Variants of a minibinder against acyl carrier protein

The target is bacterial acyl carrier protein: MKDIIKQTYMEVLEQTGAELLVPDLENDVILLESGLDSLGFAILVATLDEKLGFDPFTMMDRPFYPSTFGEFVDIYEKMNPNK

The starting binder is: SSKLRKKYMVKALKQLSRYAIAFYKKNGLPPPPAIVDILNAATGHADELTEDDITEAVEEVMEIVEKEFPGDKSQEYQFLLDFKEGFIKKFVLQ

Co-folded model of the target and the binder:
């Protein structure tokens, strides 16, 4: 799960003309301070929905975005229907 | 390419509409029918949308949200404002 999310993150940065602002995507990296902005985050989630076949954020009763890369990965791992 | 650009614009519109709907639910309010209709169009009729249609839809979603929540200071509201600015900067002013 983590590897496909990291690969997709890098694809979205490239396609949106953004740059990675940290040496590596460690679990404690703050997502909106790492090169990804609100637009990039939205595109990342939509692209992962295409790749993985599910979007864990569609079932939320309130707006949510994780602070860190680790929290983001954890949401996908917890909500993965193919565990 | 212009096809790839439109694909990303549709993804952005879809996610903005979903975030706005979730924001209304967070505030105990029903999502506006206009925003639900935009989400449905972005989900099921994306091929029928032009880049101008998508831009207008993004602006409409945010106009509705900003009118309903004047002076909101939540992080979730700021995320929506930042989204609009990012969209305009990337796809309109480029």
């Amino acid at each position: 799960m983590k590897d496909i999310i990291k690969q997709t993150y890098m694809e979205v940065l490239e396609q949106t003309g953004a740059e990675l602002l940290v040496p590596d995507l460690e679990n404690d990296v703050i997502l909106l301070e790492s090169g990804l902005d609100s637009l990039g985050f939205a595109i990342l989630v939509a692209t992962l929905d295409e790749k993985l076949g599910f979007d864990p954020f569609t079932m939320m009763d309130r707006p949510f975005y994780p602070s860190t890369f680790g929290e983001f990965v954890d949401i996908y791992e917890k909500m993965n229907p193919n565990k | 390419s212009s096809k790839l650009r439109k694909k990303y614009m549709v993804k952005a519109l879809k996610q903005l509409s979903r975030y706005a709907i979730a924001f209304y639910k967070k505030n105990g309010l029903p999502p506006p029918p206009a925003i639900v209709d935009i989400l449905n169009a972005a989900t099921g009729h994306a091929d029928e949308l032009t880049e101008d249609d998508i831009t207008e839809a993004v602006e409409e979603v945010m106009e509705i949200v900003e009118k309903e929540f004047p002076g909101d200071k939540s992080q979730e509201y700021q995320f929506l404002l930042d989204f609009k600015e990012g969209f305009i900067k990337k796809f309109v002013l480029q």

All structures and binding effects described here are computed predictions, not measurements.

The first step is Y8L, in helix 1 of the binder, where the tyrosine rests against target Q15 and I43. Predicted binding is much stronger, and this variant becomes the parent sequence. Leucine keeps both partners, while binder Y19 gains contact with target F64, including a backbone hydrogen bond, and binder Q75 reaches target Y65. The smaller side chain probably lets the whole binder settle better.

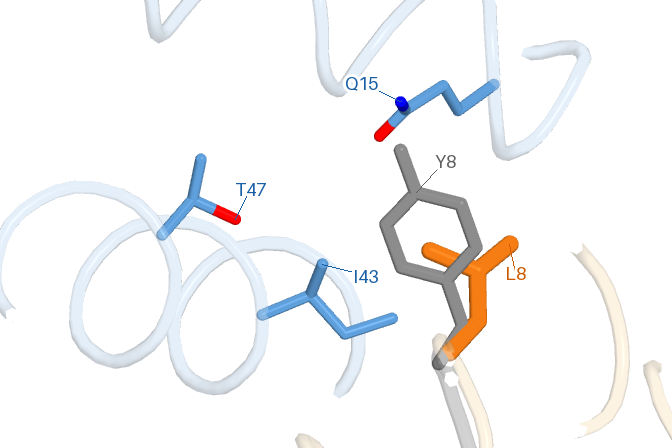
Y8L beside target Q15, I43 and T47, with the old side chain gray, the new one orange and target residues blue. In every panel, a dashed line is a polar contact in that particular model; the text goes by what most predictions agree on, which may be fewer bonds.

Next come R18N in helix 1 and E76Y in helix 4. The arginine forms salt bridges with target D49 and D55 and touches T58; the glutamate lies against target P63 and Y65. The pair makes predicted binding much weaker and is dropped. N18 only grazes T58, Y76 keeps just P63, and binder Y19 shifts from target P63 and F64 to A42. Losing the salt bridges is a plausible cause, though the tyrosine may contribute.

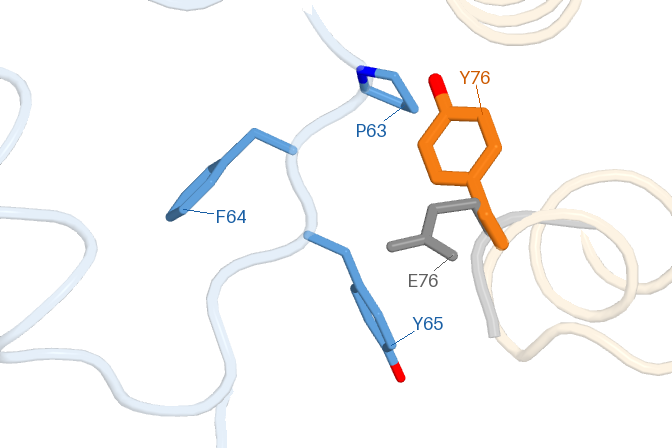
E76Y with target P63, F64 and Y65.

F79N and K90R both fall in helix 4. F79 sits among target L32, S38, F41, Y65 and P66, while K90 touches target T16 and L39 and hydrogen-bonds to the T16 backbone. Predicted binding is far weaker than for the parent sequence, which stays. N79 merely brushes S38 and Y65, and R90 keeps L39 but moves its hydrogen bond to the backbone of target Q15. A small amide is probably poor cover for the largely nonpolar patch under position 79.

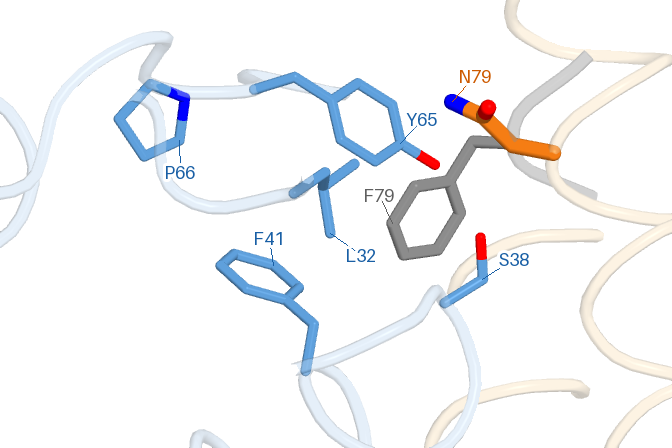
F79N with target L32, S38, F41, Y65 and P66.

In helix 1, K11G is paired with Q15S. K11 touches target A46, hydrogen-bonds to T47 and forms a salt bridge with E50. Binder Q15 lies across target A42, V45 and A46 and hydrogen-bonds to D55. The result is weaker predicted binding, so neither swap is kept. Glycine hardly reaches the target, and serine bonds to the A42 and A46 backbone but gives up V45 and D55. Lost packing and glycine's tendency to loosen helices could both matter.

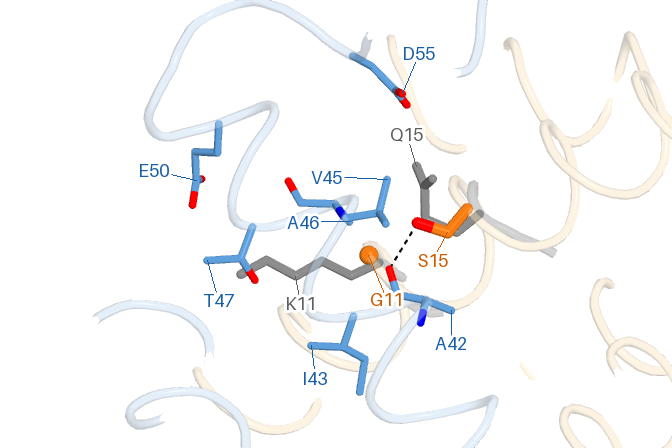
Q15S and K11G with target A42, I43, V45, A46, T47, E50 and D55.

The following step combines Y19F in helix 1 with F83I in helix 4. Y19 contacts the target loop at P63 and F64, with a hydrogen bond to the F64 backbone, and F83 covers target S38, L39 and A42. Predicted binding is stronger, and both swaps enter the parent sequence. F19 now meets target A42 and F57, while I83 keeps S38 and A42 and binder F87 picks up L39. Without its hydroxyl, the ring at 19 may prefer this more nonpolar site, but neither swap can be credited alone.

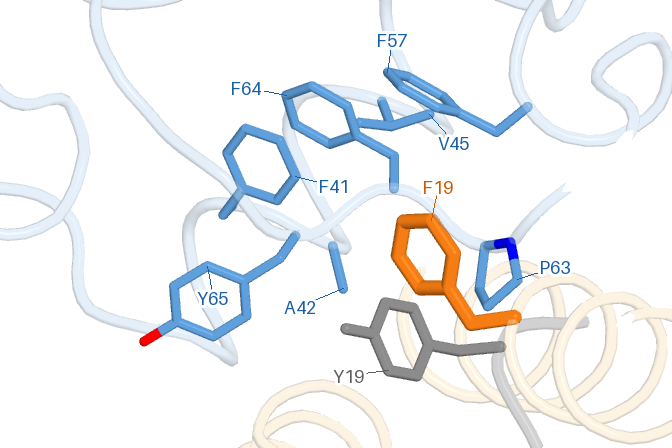
Y19F with target F41, A42, V45, F57, P63, F64 and Y65.

Q75H changes a helix 4 residue that leans on target Y65. Predicted binding is about the same, and glutamine is retained. Histidine touches the same tyrosine, so either polar side chain seems adequate.

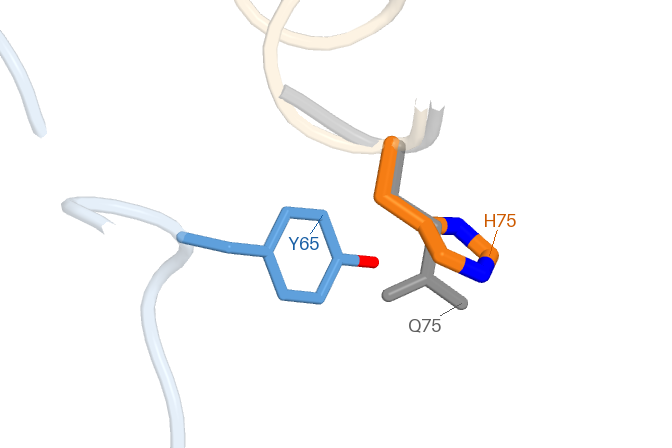
Q75H beside target Y65.

A12E replaces a helix 1 alanine in glancing contact with target L39 and I43. Here predicted binding is far weaker, and the swap is discarded. The binder can no longer be placed reliably, leaving no contacts to interpret. A larger, charged group presumably fits badly against these hydrophobic residues.

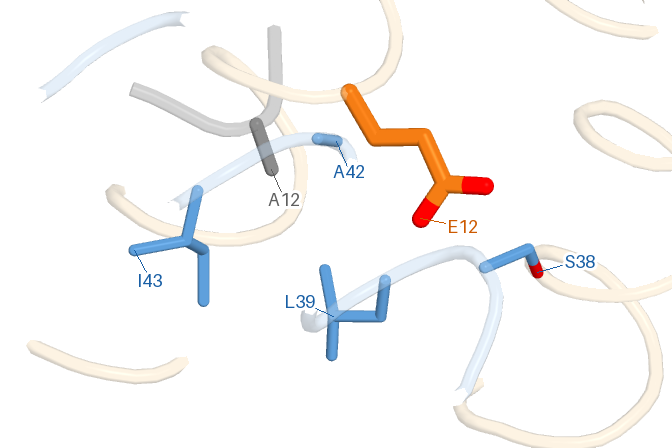
A12E with target S38, L39, A42 and I43.

A12W puts an aromatic ring in place of that same alanine next to target L39 and I43. Predicted binding is again much weaker, with no dependable model of the complex, and alanine stays. Since both a charged and a largely nonpolar replacement fare badly, the likely problem is lack of room.

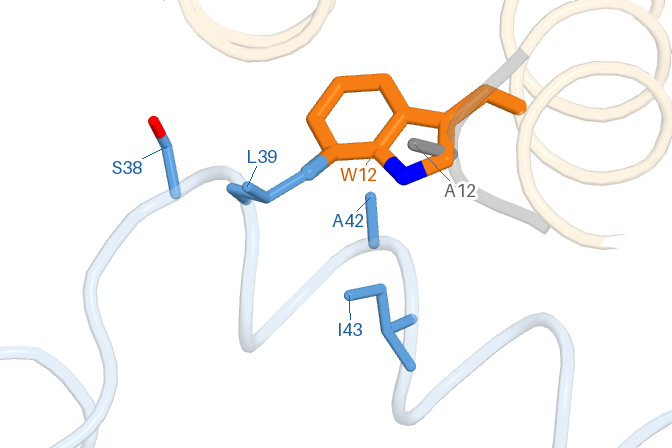
A12W with target S38, L39, A42 and I43.

E76K reverses the charge of a binder residue that now touches only target P63. This leaves predicted binding essentially unchanged and is not adopted. Lysine also rests on the proline, suggesting that charge matters little here.

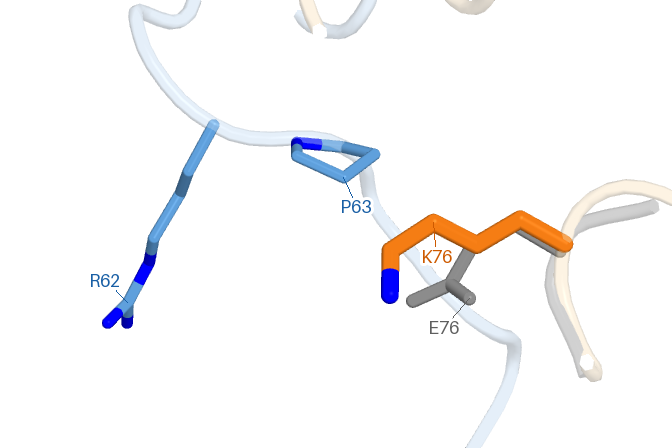
E76K with target R62 and P63.

L4S and K11V are made together in helix 1. L4 contacts target Q15, and K11 still engages target A46, T47 and E50. Predicted binding comes out weaker, so the parent sequence stands. S4 has no lasting contact, and V11 exchanges the lysine's polar interactions for packing against target I43 and A46. Either loss could explain the result.

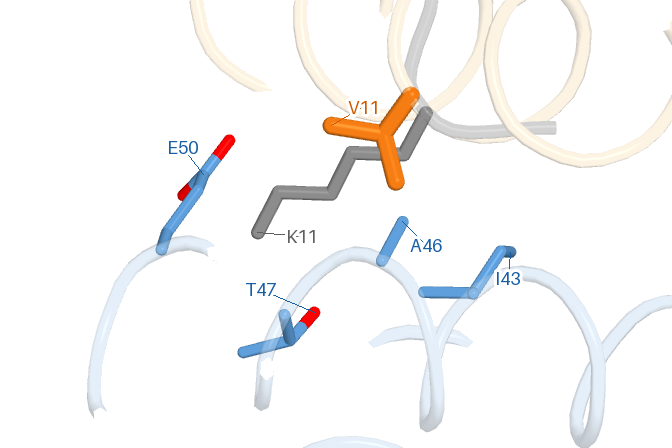
K11V with target I43, A46, T47 and E50.

Another step joins Q15Y to F87I. Binder Q15 spans target A42, V45 and A46 and bonds to D55, while F87, in helix 4, covers target L39. Much weaker predicted binding follows, and both swaps are set aside. Y15 touches target F41, A42 and V45 but loses A46 and D55, and I87 scarcely reaches L39. Binder F19 and I83 both lose A42, so the tyrosine may be crowding its neighbours while the isoleucine leaves L39 exposed.

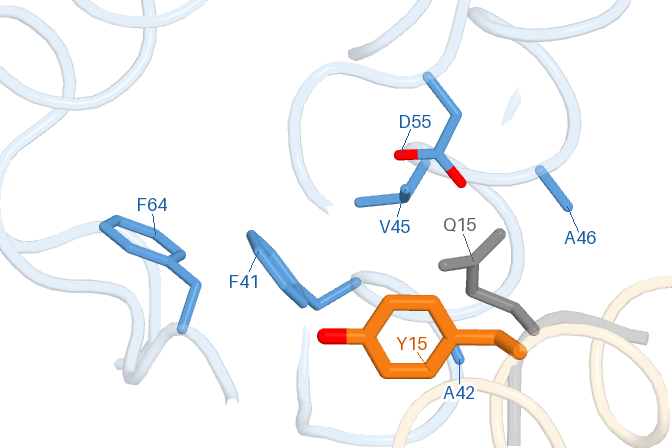
Q15Y with target F41, A42, V45, A46, D55 and F64.

K11L is then tried with F79M. The lysine contacts target A46, T47 and E50, and the phenylalanine lies against target S38, F41, Y65 and P66. Together the swaps give stronger predicted binding and are carried forward. L11 rests on target I43 and A46, and M79 retains S38, F41 and Y65. Binder Q15 gains a hydrogen bond to the A46 backbone, and binder F19 and E76 reach Y65, although binder Q75 leaves it and R18 loses its salt bridge to target D55. Better nonpolar fit may outweigh the lost polar interactions, but each swap's share is unknown.

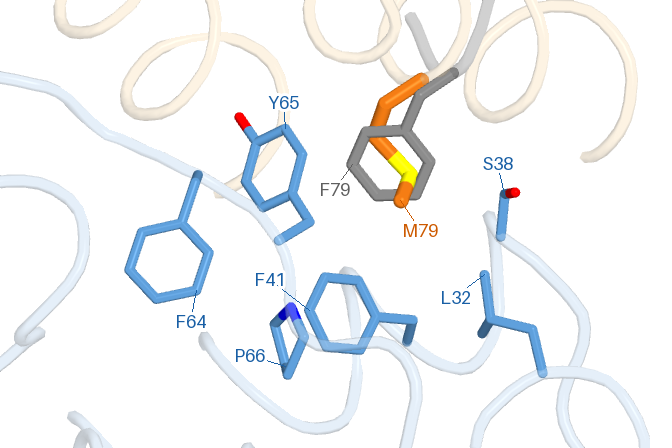
F79M with target L32, S38, F41, F64, Y65 and P66.

L11V and I83N alter one residue in each contacting helix. L11 sits on target I43 and A46, and I83 on target S38 and A42. Predicted binding becomes far weaker, and the pair is rejected. No trustworthy arrangement of the complex emerges, so contacts cannot say why. Asparagine may be costly to bury, and valine is shorter than leucine and less suited to a helix.

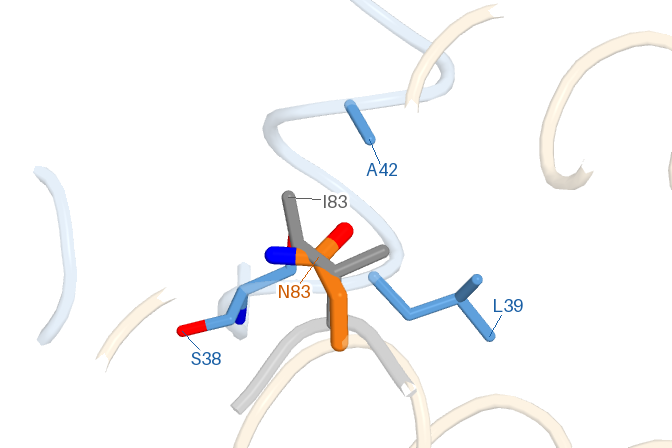
I83N with target S38, L39 and A42.

F19I comes with E76Y. By now F19 is surrounded by target F41, A42, V45, F57 and Y65, and E76 touches Y65. Against the parent sequence, predicted binding is much weaker, and neither swap survives. I19 makes no consistent contact, and Y76 moves to target R62 and P63. Binder Q15 also loses target A46, and binder M79 loses target S38. Isoleucine probably cannot fill the ring's site, although Y76, never tested alone, may also be harmful.

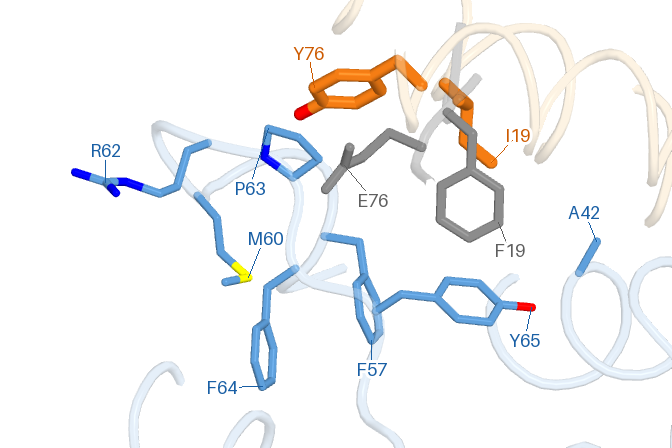
F19I and E76Y with target A42, F57, M60, R62, P63, F64 and Y65.

G86L adds a side chain in helix 4, where glycine only skims target L39. There is no appreciable change in predicted binding, and glycine remains. Leucine contacts target D37, S38 and L39, and binder K25 reaches target D61. The contacts do not explain why this extra packing brings no gain.

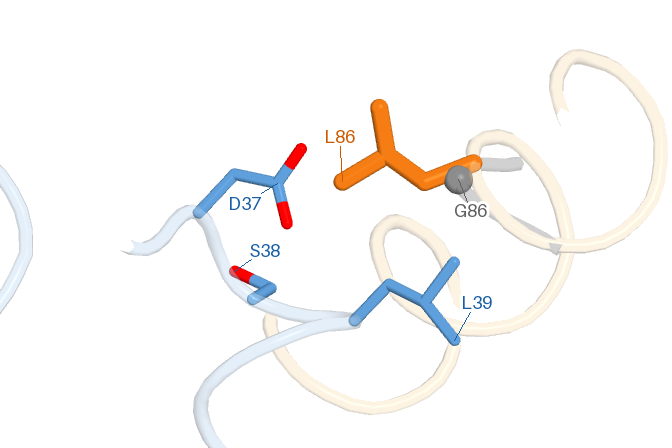
G86L with target D37, S38 and L39.

K25R replaces a helix 1 lysine that hydrogen-bonds to the backbone of target M60. Predicted binding holds roughly level, so the parent sequence is unchanged. Arginine bonds to the backbone of both target F57 and M60, but the added bond may be worth little in competition with water.

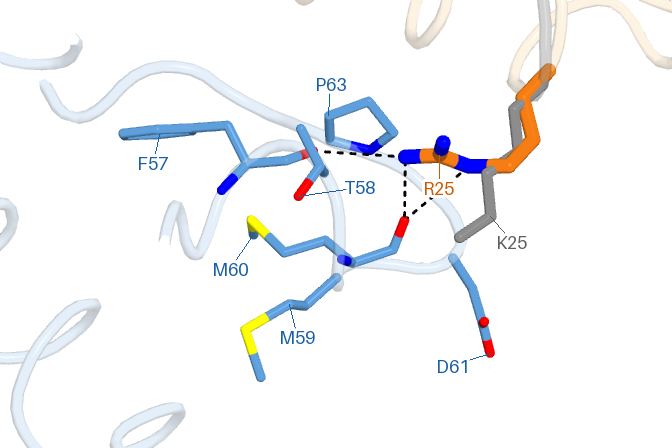
K25R with target F57, T58, M59, M60, D61 and P63.

Q75M and M79P are combined in helix 4. Q75 is in marginal contact with target Y65, while M79 lies on target S38, F41 and Y65. Predicted binding is weaker, and the swaps are not taken up. M75 finds no stable partner, P79 keeps only Y65, and binder F19 slips off target A42 and V45. Proline is the likelier cause, being short and prone to distort a helix, though this step does not isolate it.

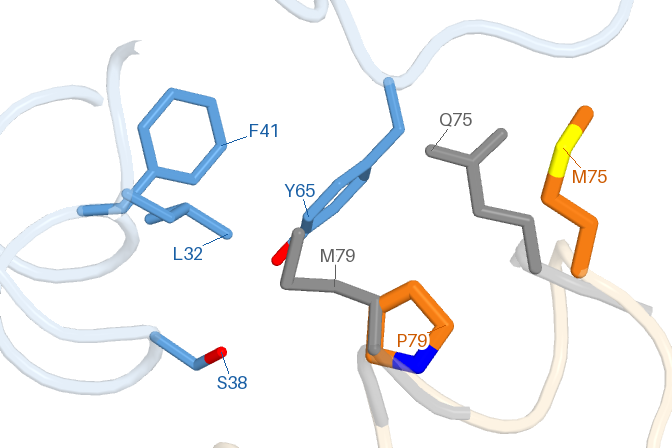
M79P and Q75M with target L32, S38, F41 and Y65.

The best design of the series carries Y8L, K11L, Y19F, F79M and F83I. Its interface is modelled with confidence, and its predicted binding is much stronger than that of the starting binder.

Its sequence is: SSKLRKKLMVLALKQLSRFAIAFYKKNGLPPPPAIVDILNAATGHADELTEDDITEAVEEVMEIVEKEFPGDKSQEYQMLLDIKEGFIKKFVLQ

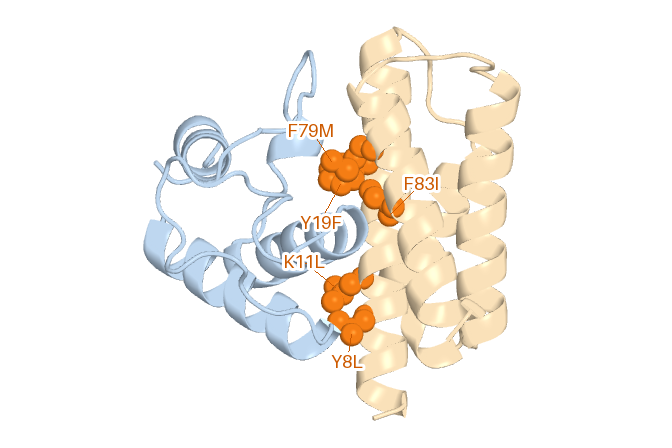
The final complex, with the target pale blue, the binder pale orange and side chains that differ from the start as orange spheres.

For this target, the predictions favor well-fitted nonpolar side chains on binder helices 1 and 4, covering the target helix from S38 to A46 and reaching F57 and Y65. On the binder, that means leucine at 8 and 11, phenylalanine at 19, methionine at 79 and isoleucine at 83, supported by L4 against target Q15 and F87 over target L39. Among the favorable swaps, only Y8L was tested alone. Position 12 appears to need a side chain as small as alanine.

Around that core, the predictions favor keeping binder Q15 for its hydrogen bonds to target A46 and D55, and binder R18 opposite target D49. Binder K14 pairs with target E50, though it was never varied, and binder K90 holds target T16 and L39. The single swaps at binder positions 25, 75, 76 and 86 make little predicted difference. The clearest thing to avoid is a large residue at 12. Paired swaps also argue, less directly, against asparagine at 18, 79 or 83, glycine or valine at 11, serine or tyrosine at 15, isoleucine at 19, tyrosine at 76 and proline at 79.